Changing a nanobody against a CopC family protein

The target was a copper resistance CopC family protein from Rhodobacterales: MLKPLRRRTALLALAFCLAVPAFAHSKKEASSPADGATLSAAPEVITLTFDKPTTVTSIRLTGSDGTDHEVERRSPLTPATTFEATPAAIPAGSYIIEWRGLAEDGHPLQGTVSFSIQ

The starting binder was this nanobody: QVQLQESGGGLVQAGGSLRLSCAASGRTFSLYDMGWFRQAPGKEREFVAAISSRDGSTNYADSVKGRFTISRDNAKNTVYLQMNSLKPEDTAVYYCAAARSTTTRDGELYWGQGTQVTVSS

The site comprised target strand residues T55 to R60 and V71 to R73, the loops D68 to E70 and R74 to P79, and a patch between L102 and P108. The binder's CDR3 made backbone hydrogen bonds with the strands, while its framework rested against target T78, P79 and the patch. Numbering runs sequentially along each chain, without an antibody scheme. All structures and binding outcomes here were computed, and none was measured.

1. We began with Y32F and D33S in CDR1 and A98L in CDR3. Binder D33 grazed target S75, P76 and L77, while Y32 and A98 had no consistent partner. The variant ranked better and became the current lead. Its F32 lay against target R74, S75 and P76, and its S33 against P76 and L77; binder L98 made no lasting contact. Shedding a hydroxyl and a charge may have suited this partly nonpolar loop, though no change was isolated.

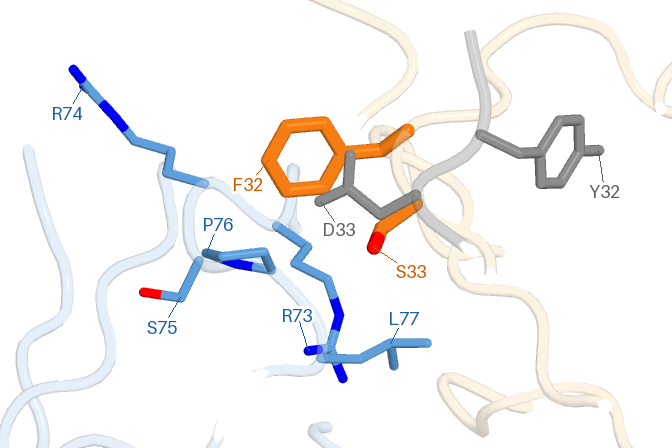
D33S and Y32F beside target R73 to L77, with old side chains gray, new ones orange and target residues blue. Throughout, dashed lines are the polar contacts of just the one model drawn; some don't hold up in repeat predictions, and the text doesn't count them.

2. Next came S33R and S101H. Binder S33 rested on target P76 and L77, and S101, in CDR3, shared a backbone hydrogen bond with target R73. Predicted affinity decreased, so the lead stayed. Binder R33 bonded to target R73's backbone and H101 added a bond to target E72, but F32 lost its loop contacts. The long arginine may have displaced its neighbor.

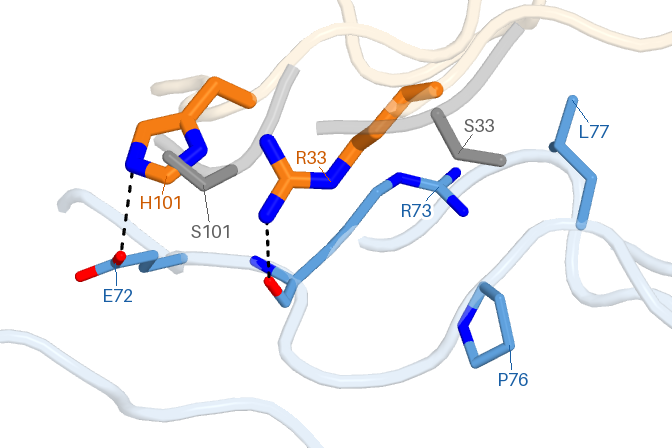
S33R and S101H with target E72, R73, P76 and L77.

3. This round combined A97S, R105E and L109G in CDR3. Binder A97 brushed target L77, R105 leaned on target D68, and L109 touched target T57 and L77 while bonding to T57's backbone. The variant ranked far worse and was dropped. It could not be placed reliably, so no contacts explained this. Removing the leucine side chain or putting an acid near target D68 could each have hurt.

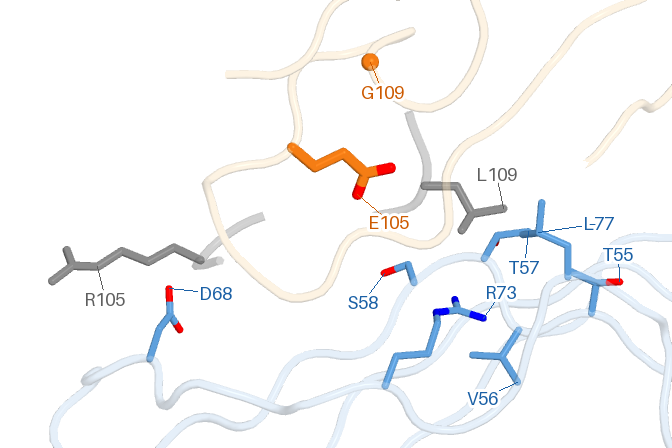
L109G and R105E laid onto the earlier pose, near target T57, D68 and L77.

4. L109N then changed only that leucine, which sat against target T57 and L77. Predicted binding was greatly reduced, and the lead stood. No dependable pose emerged. Since asparagine is similar in size but polar, the leucine's nonpolar surface probably mattered.

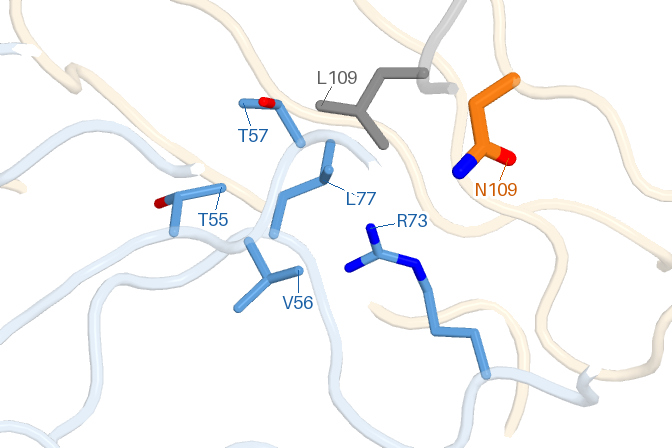
L109N laid onto the earlier pose, near target T57, R73 and L77.

5. S33D was paired with G107P in CDR3. Binder S33 contacted target P76 and L77, and G107 bonded to the backbone of target I59. Predicted binding was essentially unchanged, and neither change was kept. Binder D33 retained only target P76, and F32 lost its loop contacts. Proline, which has no backbone NH, rested on target I59 without the bond. Its packing or rigidity may have offset the losses.

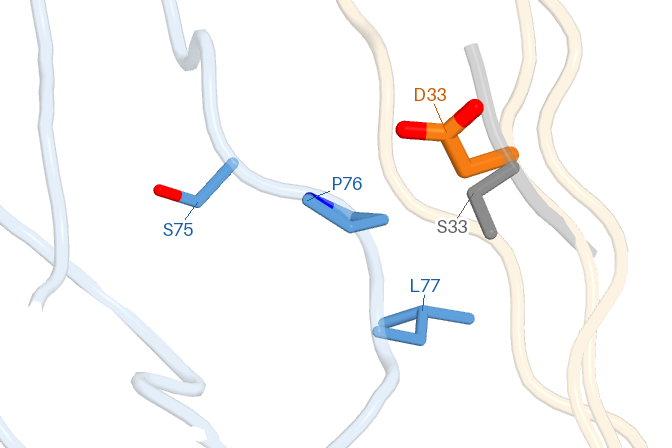
S33D near target S75, P76 and L77, with the old binder laid onto the new pose.

6. F32K and L109S followed. Binder F32 covered target R74 to P76, and L109 met target T57 and L77. The modelled interaction got weaker, leaving the lead in place. Binder K32 found no regular partner, while S109 gained a hydrogen bond to target T57 but let go of L77. The extra bond apparently could not replace the lost nonpolar packing.

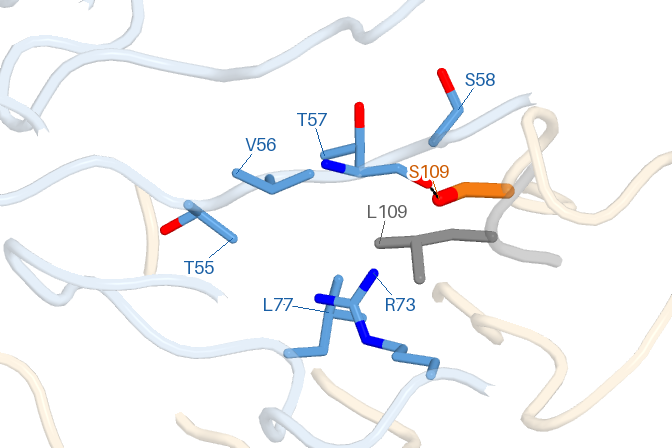
L109S with target T55 to S58, R73 and L77.

7. Within CDR3 came T102E and G107A. Binder T102 lay against target E70, and G107 had its backbone bond to target I59. Predicted affinity increased, making this the current lead. Binder E102 only skimmed target V71 and E72, while A107 settled against V71. The backbone pairing shifted: binder T104 and D106 bonded to target V71 and I59, as binder S101 and T103 released target R73 and V71. This rearrangement may have fitted the strands better, though either change could have been responsible.

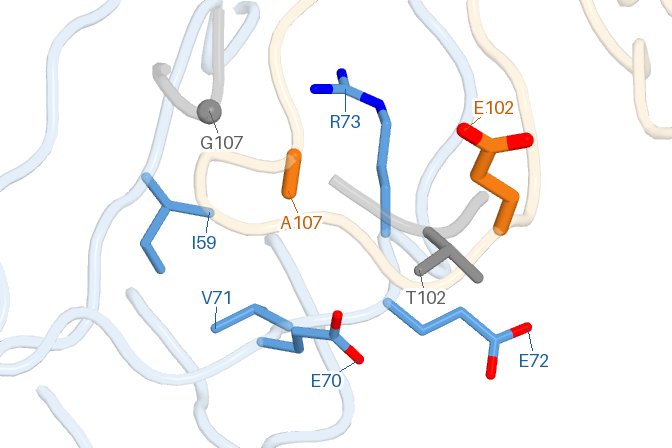
G107A and T102E with target I59 and E70 to R73.

8. A98L was reversed by L98A, alongside A99L and T103S. Binder L98 and A99 lightly touched target L77, A99 also grazed target R73, and T103 contacted target E72. This variant was predicted to bind far worse and was set aside. Its L99 pressed against target R73 and L77, its S103 met target E70 and E72, and its D106 formed a salt bridge with target R60. CDR1, however, lost target S75 and P76, perhaps crowded by the larger L99.

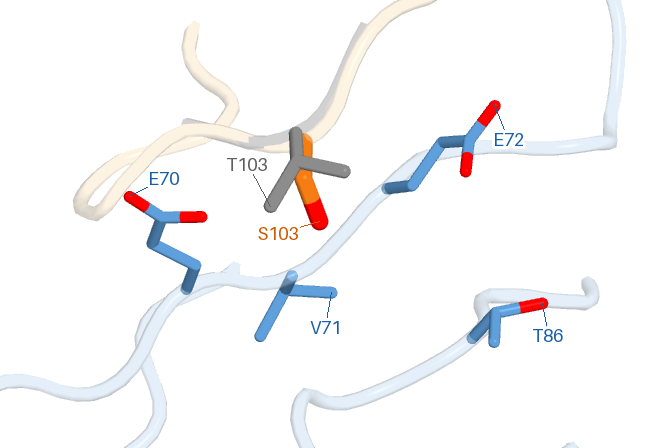
T103S with target E70, V71, E72 and T86.

9. E108L replaced a CDR3 glutamate that rested on target S58. It ranked worse, so the glutamate stayed. The leucine additionally reached target I59, R73 and F83 and bonded to T57's backbone, but binder T104 and D106 lost their backbone bonds. Accommodating it probably pulled CDR3 out of its strand pairing.

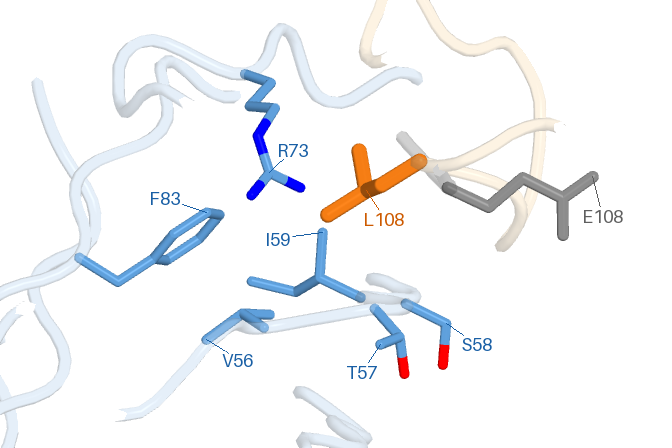
E108L with target V56 to I59, R73 and F83.

10. T104Y came with L109R. Binder T104 paired with target V71's backbone, and L109 now touched target T57, R73 and L77. Predicted affinity decreased sharply, and the lead held. With no trustworthy pose, the cause was uncertain, though arginine would have brought positive charge near target R73.

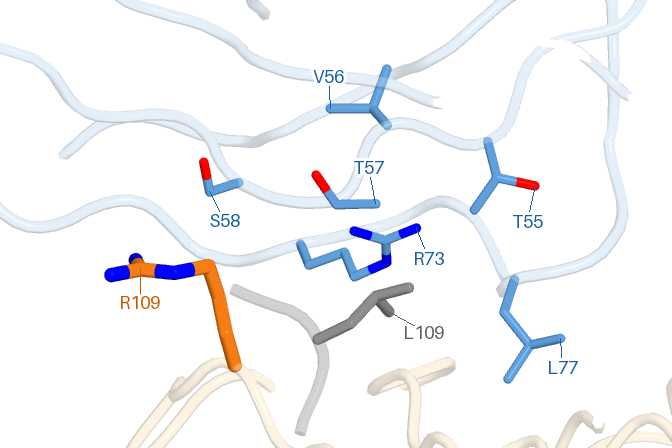
L109R laid onto the earlier pose, near target T57, R73 and L77.

11. L109N returned, this time with S101D. Binder S101 skimmed target E72 and R73, while L109 lay among target T57, R73 and L77. The modelled interaction got much weaker, and both were discarded. No reliable placement was found, but round 4 suggested that L109N alone could account for this.

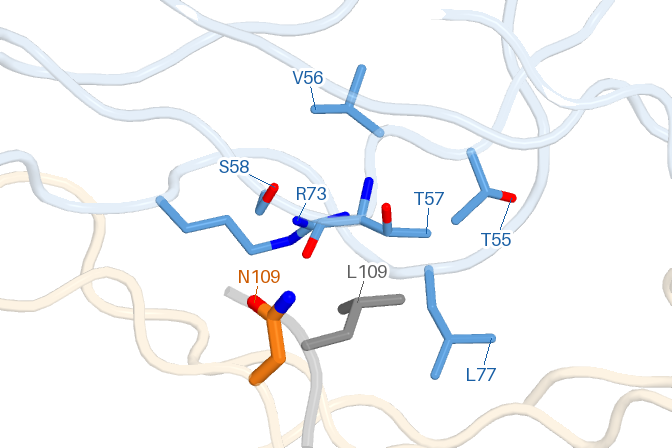
L109N laid onto the earlier pose, beside target T55 to S58, R73 and L77.

12. In CDR2, S52T changed a serine with no consistent target contact. Predicted binding was improved, and this became the current lead. The threonine merely brushed target P76. Elsewhere, binder E46 reached target D105, F47 made a backbone bond with target E104, and A99 met target R73, while A107 and L109 released target V71 and R73 respectively. The added methyl group may have reseated the binder, since its own contact explained little.

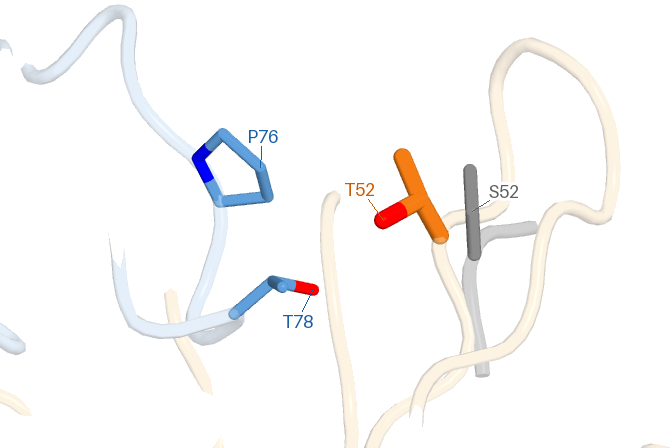
S52T with target P76 and T78.

13. L98M, T103S and R105D were tried together. Binder L98 grazed target L77, T103 rested on target E70, and R105 hovered by target R60 and D68 to E70. The variant ranked far worse and was not kept. Its pose was too uncertain to interpret, although aspartate near target D68 and E70 might have been repelled.

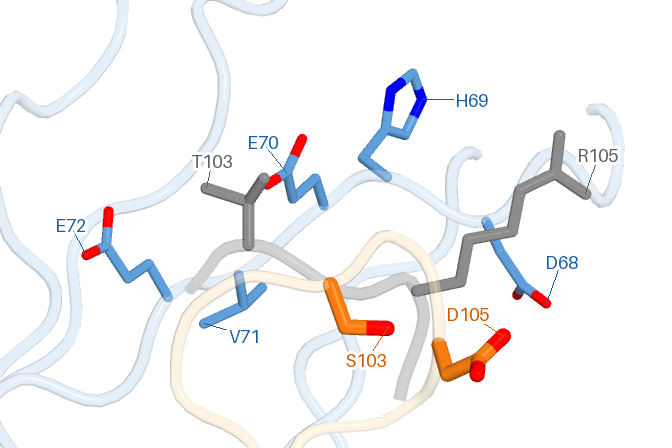
T103S and R105D with target D68 to E72.

14. Next were E102I and L109A. Binder E102 lightly touched target V71 and E72, and L109 contacted target T57 and L77. Predicted binding was greatly reduced, so the lead remained. Binder I102 lay on target E70 and E72, and A109 kept leucine's partners, but the framework lost target E104, D105 and P108. Alanine may have filled the space poorly, or isoleucine may have shifted CDR3.

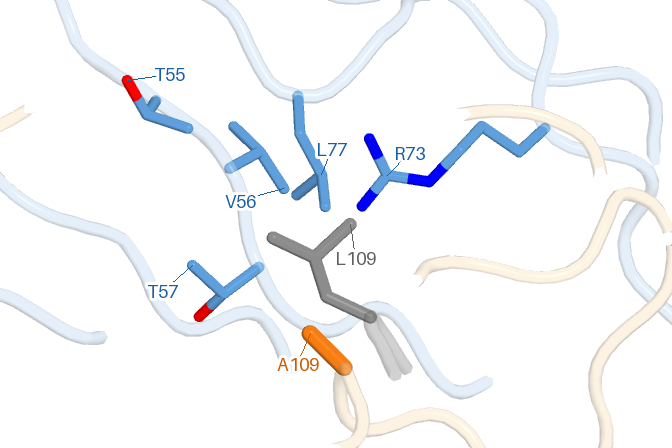
L109A with target T55 to T57, R73 and L77.

15. L31I in CDR1 accompanied R105N. Binder L31 had no regular partner, and R105 skimmed target R60 and D68 to E70. The pair was predicted to bind worse and was dropped. Binder I31 stayed clear, N105 grazed target I59, R60 and D68, and framework contacts shifted away from target D105 and P108. Losing a positive charge beside the acidic loop was a plausible cost.

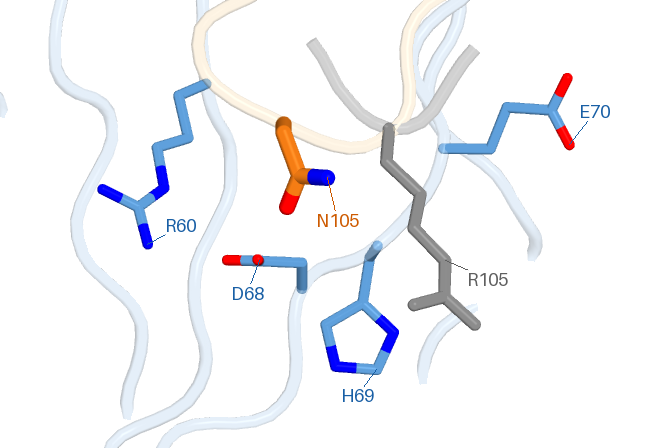
R105N with target R60, D68, H69 and E70.

16. E102I and R105N were then combined. Binder E102 brushed target V71 and E72, and R105 brushed target R60 and the acidic loop. Predicted affinity decreased steeply, and the lead stood. Binder I102 contacted target E70 and E72, N105 remained peripheral, and the framework lost target E104 and D105. The larger fall than in round 15 suggested that isoleucine suited these acidic neighbors poorly.

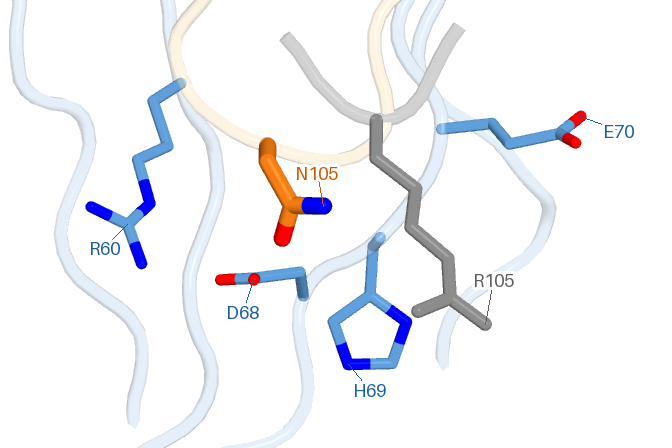
R105N beside target R60 and D68 to E70.

17. S101K joined E102I. Binder S101 had slight contact with target E72 and R73, and E102 with target V71 and E72. The variant ranked worse and was left behind. Its K101 made a salt bridge with target E72 and a backbone bond with R73, and its I102 again met target E70 and E72. The backbone bonds from binder F47 and T104 disappeared, perhaps outweighing those gains.

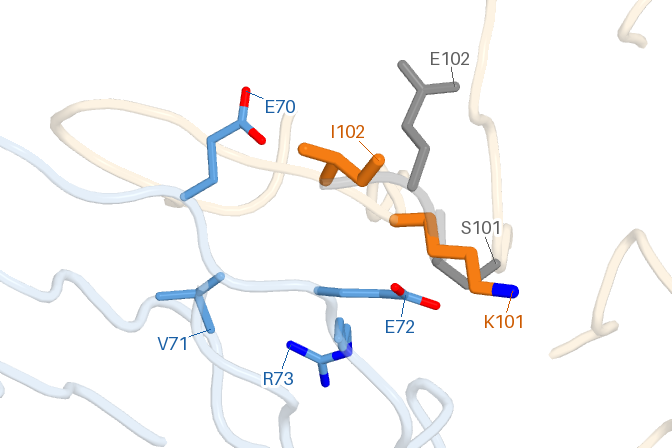
S101K and E102I with target E70 to R73.

18. This round brought S33T and M34F in CDR1, with R105N. Binder S33 touched target P76 and L77 and bonded to L77's backbone, M34 grazed target L77, and R105 skimmed target R60 and the acidic loop. The modelled interaction got far weaker, and none was kept. The new residues had the same neighbors, but binder T33 lacked the hydrogen bond and F32 left the target loop. Extra bulk may have distorted CDR1.

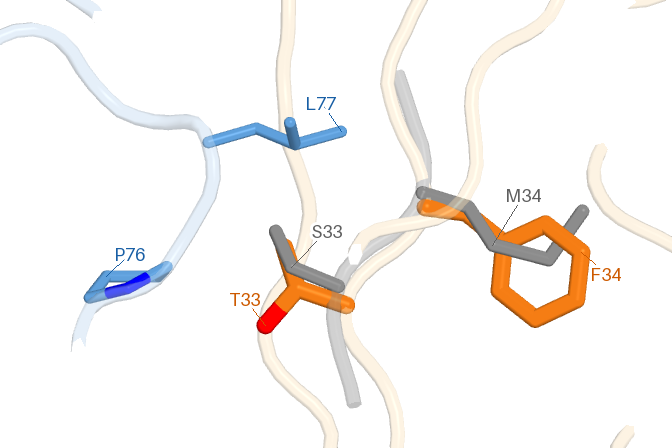
S33T and M34F with target P76 and L77.

The best design was the lead from round 12, carrying Y32F, D33S, S52T, A98L, T102E and G107A. It ranked far better than the start, with moderate confidence in its predicted interface.

Its sequence was: QVQLQESGGGLVQAGGSLRLSCAASGRTFSLFSMGWFRQAPGKEREFVAAITSRDGSTNYADSVKGRFTISRDNAKNTVYLQMNSLKPEDTAVYYCALARSETTRDAELYWGQGTQVTVSS

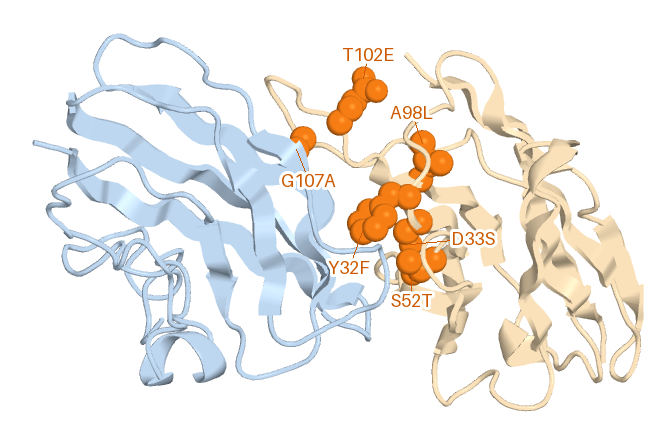
The final complex, with the target pale blue, the binder pale orange and side chains that differ from the start as orange spheres.

So what did this target want? The predictions favored a CDR3 paired backbone to backbone with the target's strands, with binder T104, A107 and L109 meeting target V71, I59 and T57. The clearest side-chain preference was leucine at binder position 109, against target T57 and L77. Every variant that replaced it ranked lower, although only asparagine was tested alone.

Along the target loop from R74 to L77, the predictions favored an aromatic binder F32 with small S33 and A99, and threonine at 52. Binder F37, E44, E46 and F47 supplied framework contacts with the patch from target L102 to P108, but were never varied. The preferred CDR3 also held charged residues at E102, R105 and E108. Of these choices, only T52 and E108 rested on single changes.

The predictions argued against a small or polar residue at binder position 109 and, more tentatively, against bulk at 33, 34 or 99, isoleucine at 102, and removing the positive charge at 105. New side-chain contacts, even salt bridges, often failed to improve predicted binding when backbone pairing or loop packing was lost elsewhere.